User: How does a nanobody grip a helical surface where greasy side chains lie among lysines and glutamates, which are costly to strip of water? The target is bacterial thiamine-phosphate synthase.

Target sequence: MINPELPSICLIVSSKEIPEKLEIALKAGIKWIQYREKELPRKEILKYAFWVKEITKHYNALLTINDYLDIAITIKADGIHLGQNDLPIEVAKKFFSGIIGISTHNLEEALDAQKKGAHYIGYGPIFYTTTKKDALEPKGYDMLSLICKKIKVPVVAIGGIKKQHLKDLKAMGCKYVAIASGILVGDVKSNVKDFLELFQ

Starting nanobody: EVQLVESGGGVVQPGGSLRLSCAASGFLDDFYGMSWVRQAPGKGPEWVSRIFGDLNLTYYADSVKGRFTISRDNSKNTLYLQMNSLRPEDTALYYCARWDFMLQGYASSSQGTLVTVSS

A model of the two together, with the target as the first chain:
């Protein structure tokens, strides 16, 4: 089984962060970008995807496209990230030879994605954005630890991750995280530097 | 199919400004990028800046960022490069070129206009 060389931090961006925040993040040291767009027409998503491909190539950063196989092929992205209700991995593999990541929410989904040849899996959400959902943090760590032990491909933790969580995630054996607002809100440059320093 | 004609080069002192223009014909597809490229004497081509379709998404080489601004005027089908704070190392033949995203390469280019920054 061949694992791709993945950077430890995946920054998830949309058109809202393009171009300024994306450029700041790349310059500060982010080496993995995932372009995720849910609300634009497909034609507009393709235009932004070409731009994101150009700038990530300039900074030698990995680019994955969320959801859209046709866009990932067209722009020659490094990878694609698919959810449980998106195109099945078996079908995607017929048309795309790059990195394929799969969103998973439990061990069964993670094992299935690995069996079907995912290059990495996302696992989450780890945290919730509301205080009532904070009761899941201790339970989320136990399941995350299990997933990281059982799954041999890279496991990318996602969902509500902030700076204060990084020490505990690392202690659980988590080697990869996907971040959005934890970096994109506030001072992007400082946030990137903090995340890179803390998640070594 | 796309014809590109540039203008606006000349001689300028260090710290000065110039505005280059590139008129395009047959400019039909939103998925082509338009670029400025320069070639200094004795050197290979250097990409300077690119603008993408009808989006206001621009991208600049580090050597010119903050000093040069790419733009376009859709009513005139014309690409511009505003060059400020010019330096002697900006001396080059400047041309505009159409970037074809499907081919991952340049599809057409203008002949070039010479920019000389003093001495």
């Amino acid at each position: 089984m061949i694992n791709p060389e993945l950077p430890s931090i995946c920054l998830i961006v949309s058109s809202k962060e393009i171009p300024e925040k994306l450029e700041i993040a790349l310059k500060a040291g982010i080496k993995w970008i995932q372009y995720r767009e849910k609300e634009l027409p497909r034609k507009e998503i393709l235009k932004y995807a070409f731009w994101v491909k150009e700038i990530t190539k300039h900074y030698n950063a990995l680019l994955t496209i969320n959801d859209y196989l046709d866009i990932a092929i067209t722009i020659k992205a490094d990878g694609i990230h698919l959810g449980q209700n998106d195109l099945p991995i078996e079908v995607a593999k017929k048309f795309f030879s790059g990195i394929i990541g799969i969103s998973t929410h439990n061990l069964e989904e993670a094992l299935d994605a690995q069996k079907k040849g995912a290059h990495y899996i996302g696992y989450g959400p780890i945290f919730y954005t509301t205080t009532k959902k904070d009761a899941l943090e201790p339970k989320g760590y136990d399941m995350l630890s299990l997933i990281c032990k059982k799954i041999k491909v890279p496991v990318v933790a996602i969902g509500g991750i902030k700076k204060q969580h990084l020490k505990d995630l690392k202690a659980m054996g988590c080697k990869y995280v996907a971040i959005a607002s934890g970096i994109l809100v506030g001072d992007v440059k400082s946030n990137v530097k903090d995340f890179l320093e803390l998640f070594q | 199919e796309v014809q590109l004609v540039e203008s606006g080069g000349g001689v300028v002192q260090p710290g000065g400004s110039l505005r280059l223009s590139c008129a395009a014909s047959g400019f039909l597809d939103d998925f082509y990028g338009m670029s400025w490229v320069r070639q200094a004497p004795g050197k290979g081509p250097e990409w300077v800046s690119r603008i993408f379709g009808d989006l206001n998404l621009t991208y600049y080489a580090d050597s010119v960022k903050g000093r040069f601004t790419i733009s376009r005027d859709n009513s005139k089908n014309t690409l511009y490069l505003q060059m400020n704070s010019l330096r002697p190392e900006d001396t080059a033949l400047y041309y505009c070129a159409r970037w074809d995203f499907m081919l991952q390469g340049y599809a057409s280019s203008s002949q070039g206009t010479l920019v000389t920054v003093s001495s």

Model: In principle, it must cover the nonpolar parts while leaving each charge either solvated or paired. Every structure and binding outcome here is predicted, not measured. The starting nanobody, our current lead, has no reliable placement on the target. Substitutions are always in the binder, and numbering runs sequentially along each chain, without an antibody scheme.

User: Is the F31I mutant predicted to be a stronger binder?

Model: F31 has no assignable contacts to begin with. No, the mutant is predicted to be weaker. Its placement stays uncertain, so no contact explains the cost of trading a ring for a branched chain.

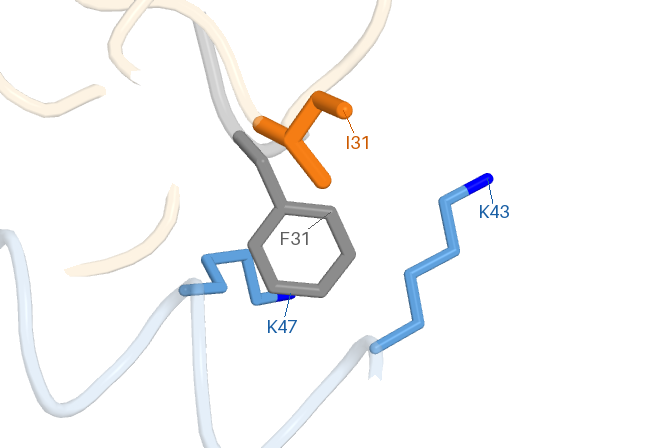
F31I near target K43 and K47, with the old binder overlaid on the new pose, the old side chain gray, the new one orange and target residues blue. Here and below, any dashes link polar atoms that lie close in one sampled model; a bond that most other predictions lack is treated as absent in the text.

User: D30R reverses a charge with no known partner. Is it expected to bind worse?

Model: No, about equally in the prediction. The nanobody still finds no dependable position, so this says little about which charge belongs there. D30 stays.

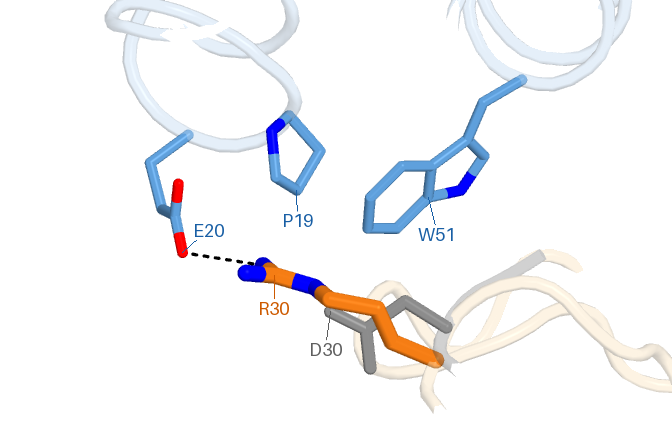
D30R near target P19, E20 and W51, with the old binder overlaid on the new pose.

User: F101E turns a ring, also without known contacts, into an acid. Is that an improvement or a regression?

Model: A predicted regression. Losing nonpolar surface may matter, but without a credible pose that remains a guess.

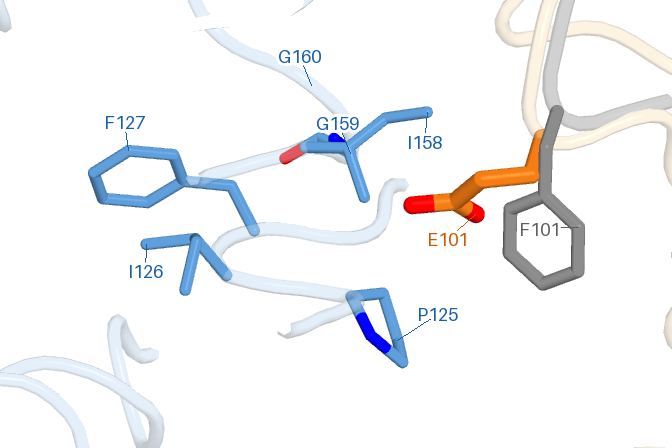
F101E near target P125, I126 and F127, with the old binder overlaid on the new pose.

User: With D30E, L57K and F101S together, would the modelled binder hold on more firmly?

Model: None of the old residues has an established partner. No, it is expected to hold less firmly. Two hydrophobic side chains become polar and an acid lengthens, but the complex remains unresolved and no single substitution can be blamed.

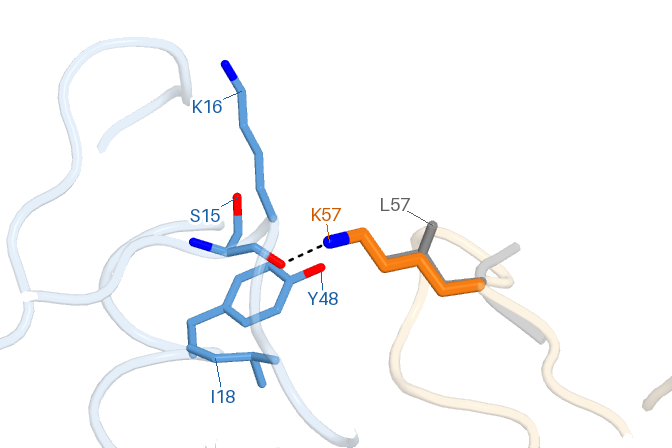
L57K near target S15, K16, I18 and Y48, with the old binder overlaid on the new pose.

User: Are F52L, F101L and G105E, again at positions with no defined contacts, expected to make a stronger binder?

Model: No, a weaker one is predicted. Two rings are lost and a flexible glycine becomes an acid, but there is no trustworthy pose to show which matters. The starting sequence remains the current lead.

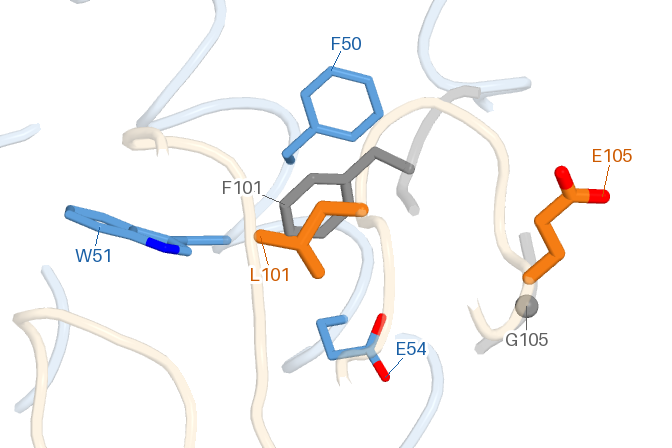
F101L and G105E with target F50, W51 and E54.

User: Is a mutant with F31Y, F52I and Q104E predicted to bind worse?

Model: The original residues cannot be placed against the target. No, it is predicted to bind better, and it becomes the current lead. A defined pose now appears: binder Y31 lies against target L46, K47 and F50, binder I52 meets target W51, and binder E104 forms a salt bridge with target K53. Covering this helix's nonpolar side chains while pairing a nearby charge plausibly settles the nanobody, though the three substitutions share the credit.

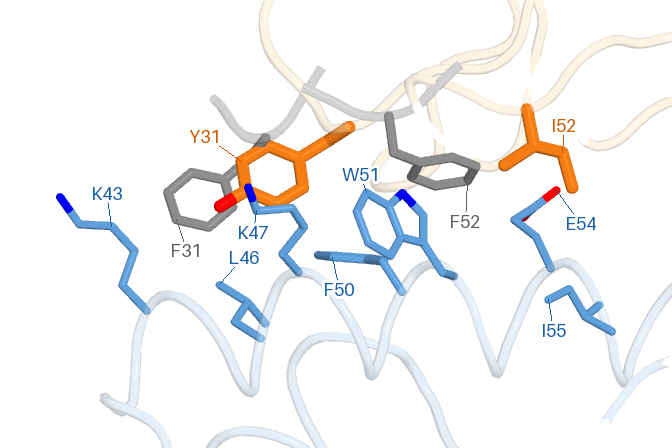
F31Y and F52I with target residues including L46, K47, F50 and W51.

User: Are D30W, I52E and L57H together an improvement or a regression over the current lead?

Model: Binder D30 rests on target K47, binder I52 on target W51, and binder L57 on target E23 and I55. The prediction is a large regression, and the defined pose disappears. An acid against tryptophan, a bulky ring replacing an acid beside lysine, or a more polar residue at 57 could each contribute.

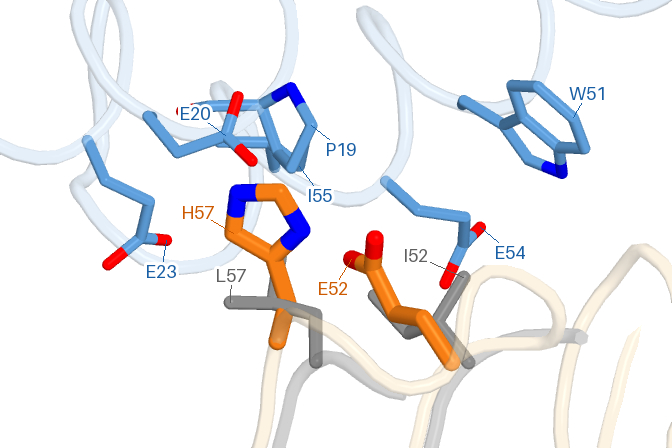
L57H and I52E, overlaid on the earlier pose, near target E23, W51, E54 and I55.

User: With L57F alone, replacing the leucine that touches target E23 and I55, would the binder be expected to hold on more firmly?

Model: Yes, far more firmly by prediction, and this becomes the current lead. Binder F57 keeps those neighbours and also reaches target P19. Binder Y59 leaves target E23 and hydrogen-bonds to target E54 instead. The larger ring probably spans the space between the two helical segments better than leucine.

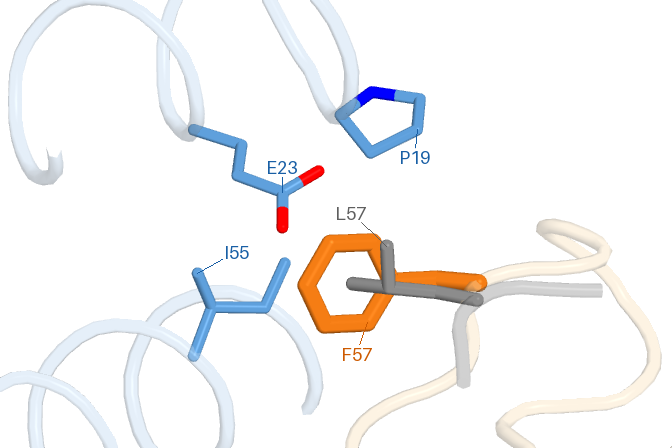
L57F with target P19, E23 and I55.

User: Is the L103T mutant computed to be a stronger binder?

Model: Binder L103 makes no consistent contact with the target. Yes, the mutant is predicted to be stronger, and T103 is carried forward. Threonine has no steady partner either, so the contacts do not explain the gain. A smaller, more polar residue might suit the binder's own loop.

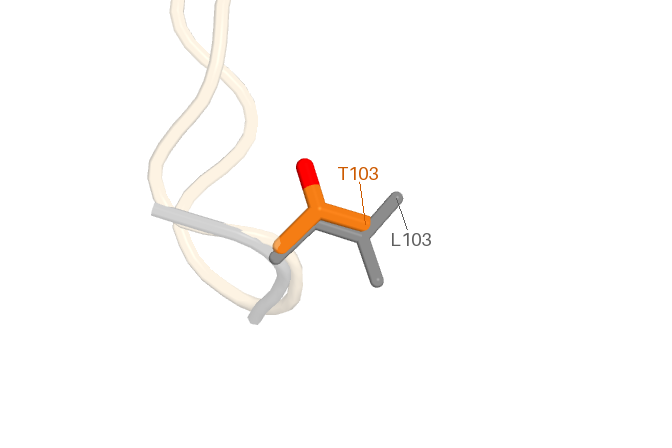
L103T, with no target residue close enough to be drawn.

User: Is the mutant combining Y31V, L55M and F101Y expected to bind worse?

Model: Binder Y31 covers target L46, K47 and F50; binder L55 sits against target I18, P19 and W51; and binder F101 lies on target F50, W51 and E54. Yes, predicted binding is far worse, with no reliable pose left. Shrinking one side chain, making another more flexible and adding a hydroxyl to the third may disrupt the nonpolar patch, but their effects cannot be separated.

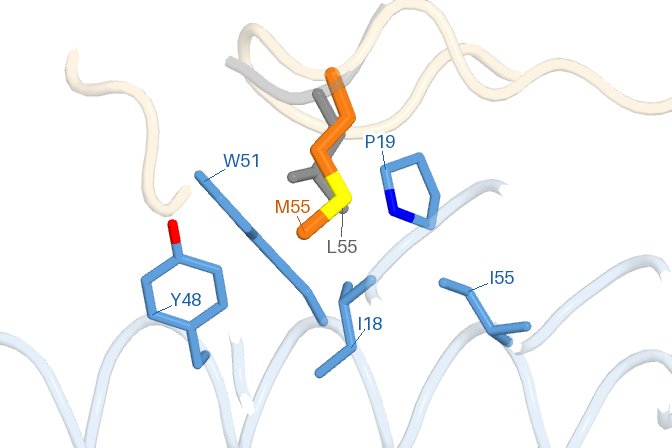
L55M with target I18, P19, Y48, W51 and I55.

User: What about Y31L, I52R and F101I: improvement or regression?

Model: Binder Y31 and F101 have the contacts just described, and binder I52 now touches target W51 and E54. This is a large predicted regression, and the nanobody's placement becomes uncertain. Removing both rings and inserting a long, charged arginine may spoil the fit around the target's aromatic residues, although no substitution is isolated.

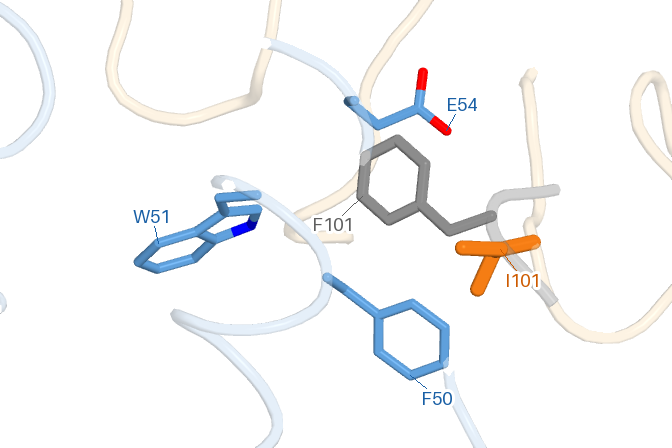
F101I, overlaid on the earlier pose, near target F50, W51 and E54.

User: With only F101L, replacing the ring on target F50, W51 and E54, would the predicted grip be firmer?

Model: No, the computed grip is far less firm. Leucine still touches target F50 and E54 but misses W51. New contacts, from binder F57 to target Y59 and from binder Y59 to target E54, do not compensate. Hydrophobicity alone seems insufficient: phenylalanine probably has the breadth to engage both target rings.

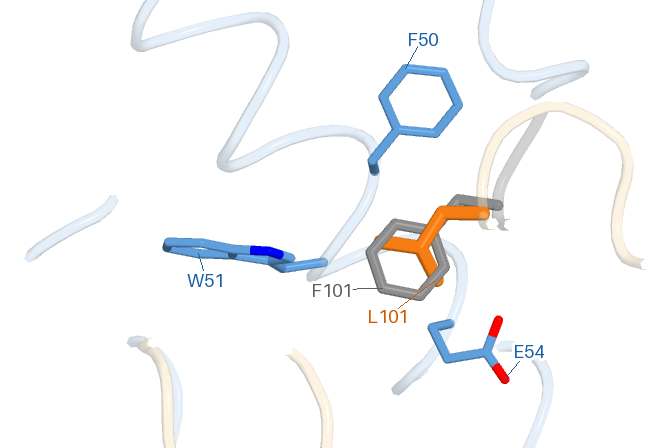
F101L with target F50, W51 and E54.

User: Binder F57 lies against target P19, E23 and I55. Is the F57A mutant expected to be a stronger binder?

Model: No, it is predicted to be far weaker. Alanine only grazes target E23, and the hydrogen bond from binder Y59 shifts from target E54 back to E23. Together with the leucine comparison, this suggests that position 57 needs enough nonpolar bulk to reach both target P19 and I55.

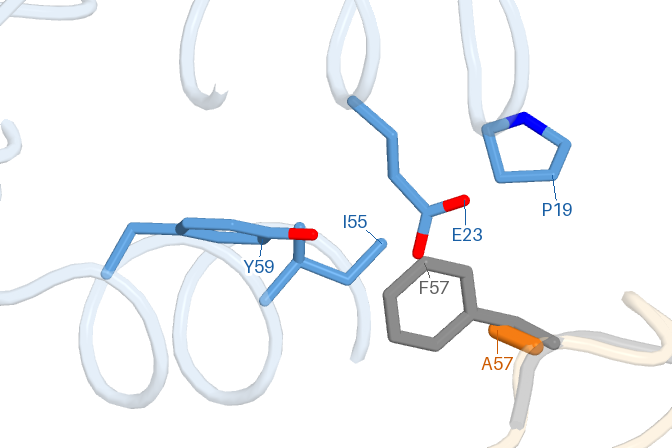
F57A with target P19, E23, I55 and Y59.

User: D30Q changes the aspartate resting on target K47. Is this mutant predicted to bind worse?

Model: Yes, far worse in the prediction. Glutamine merely brushes target K47 and W51, although binder Y59 gains contact with target E54. Aspartate's short reach or negative charge may suit the neighbouring lysine, though no salt bridge is modelled. D30R probably makes little difference in the starting nanobody because there is no settled interface to disturb.

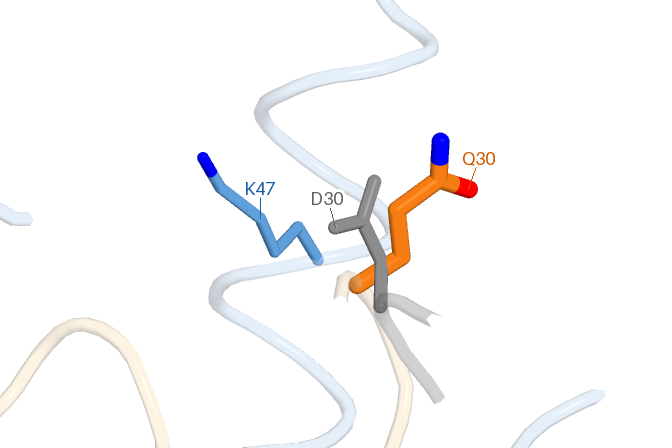
D30Q beside target K47.

User: Is M102F an improvement or a regression?

Model: Binder M102 leans on target F50, and its backbone hydrogen-bonds to K76 in a target loop. A large regression is predicted. Phenylalanine keeps both interactions, and binder D54 even gains a salt bridge with target K47, so the contacts do not account for the loss. Perhaps flexible methionine fits where a rigid ring is strained.

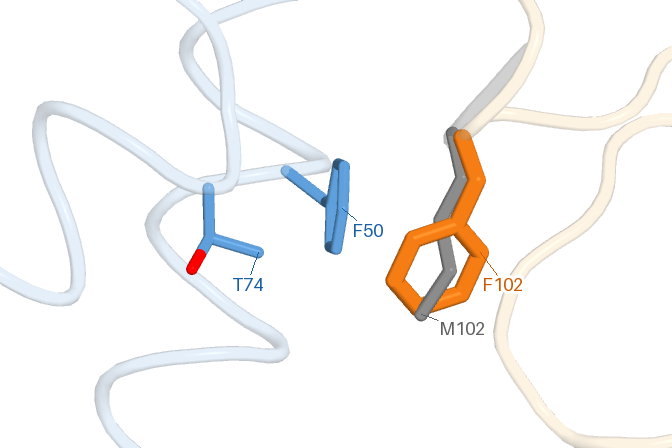
M102F with target F50 and T74.

User: With D54P, would the modelled binder hold on more firmly?

Model: Binder D54 sits against target W51. No, the mutant is expected to hold about as firmly as before. Proline keeps that contact, while binder D30 gains packing and a backbone hydrogen bond with the same tryptophan. The charge at binder position 54 therefore seems dispensable, but the current lead keeps its aspartate.

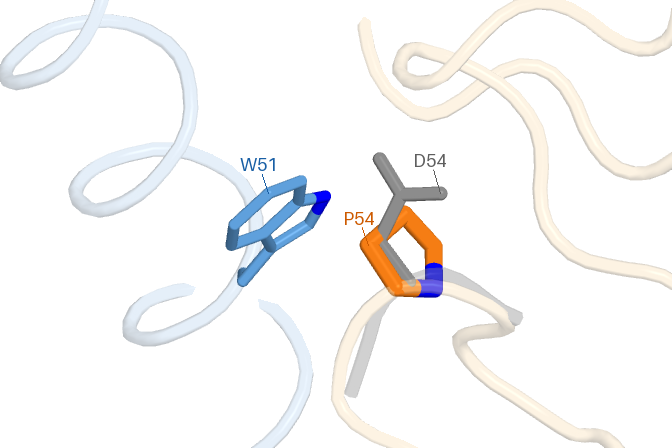
D54P beside target W51.

User: Which design comes out best overall?

Model: The one carrying F31Y, F52I, L57F, L103T and Q104E. It is predicted to bind far better than the start, with moderate confidence in the modelled interface.

Its sequence: EVQLVESGGGVVQPGGSLRLSCAASGFLDDYYGMSWVRQAPGKGPEWVSRIIGDLNFTYYADSVKGRFTISRDNSKNTLYLQMNSLRPEDTALYYCARWDFMTEGYASSSQGTLVTVSS

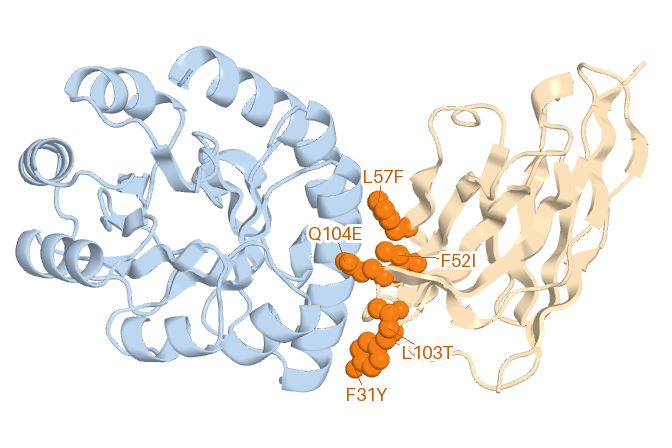
The whole final complex, with the target pale blue, the binder pale orange and side chains that differ from the start as orange spheres.

User: What does this target want from a binder?

Model: The predictions favor close nonpolar cover around target F50 and W51, extending to target P19 and I55. Single substitutions give the clearest support for phenylalanine at binder positions 57 and 101, methionine at 102 and aspartate at 30. Binder Y31, I52 and L55 complete the cover with an aromatic ring and branched chains, though their evidence comes only from combined substitutions. Threonine is favored over leucine at 103, without steady target contact.

The target's charges receive polar partners in the model. Binder E104 pairs with target K53 and K57, while target E54 takes a salt bridge from binder R50 and hydrogen bonds from binder Y59 and W99.

The predictions disfavor shrinking the binder's rings at 57 or 101, placing phenylalanine at 102, or using glutamine at 30. Less certainly, they also disfavor either charge at binder position 52, where a compact hydrophobic side chain appears to suit target W51.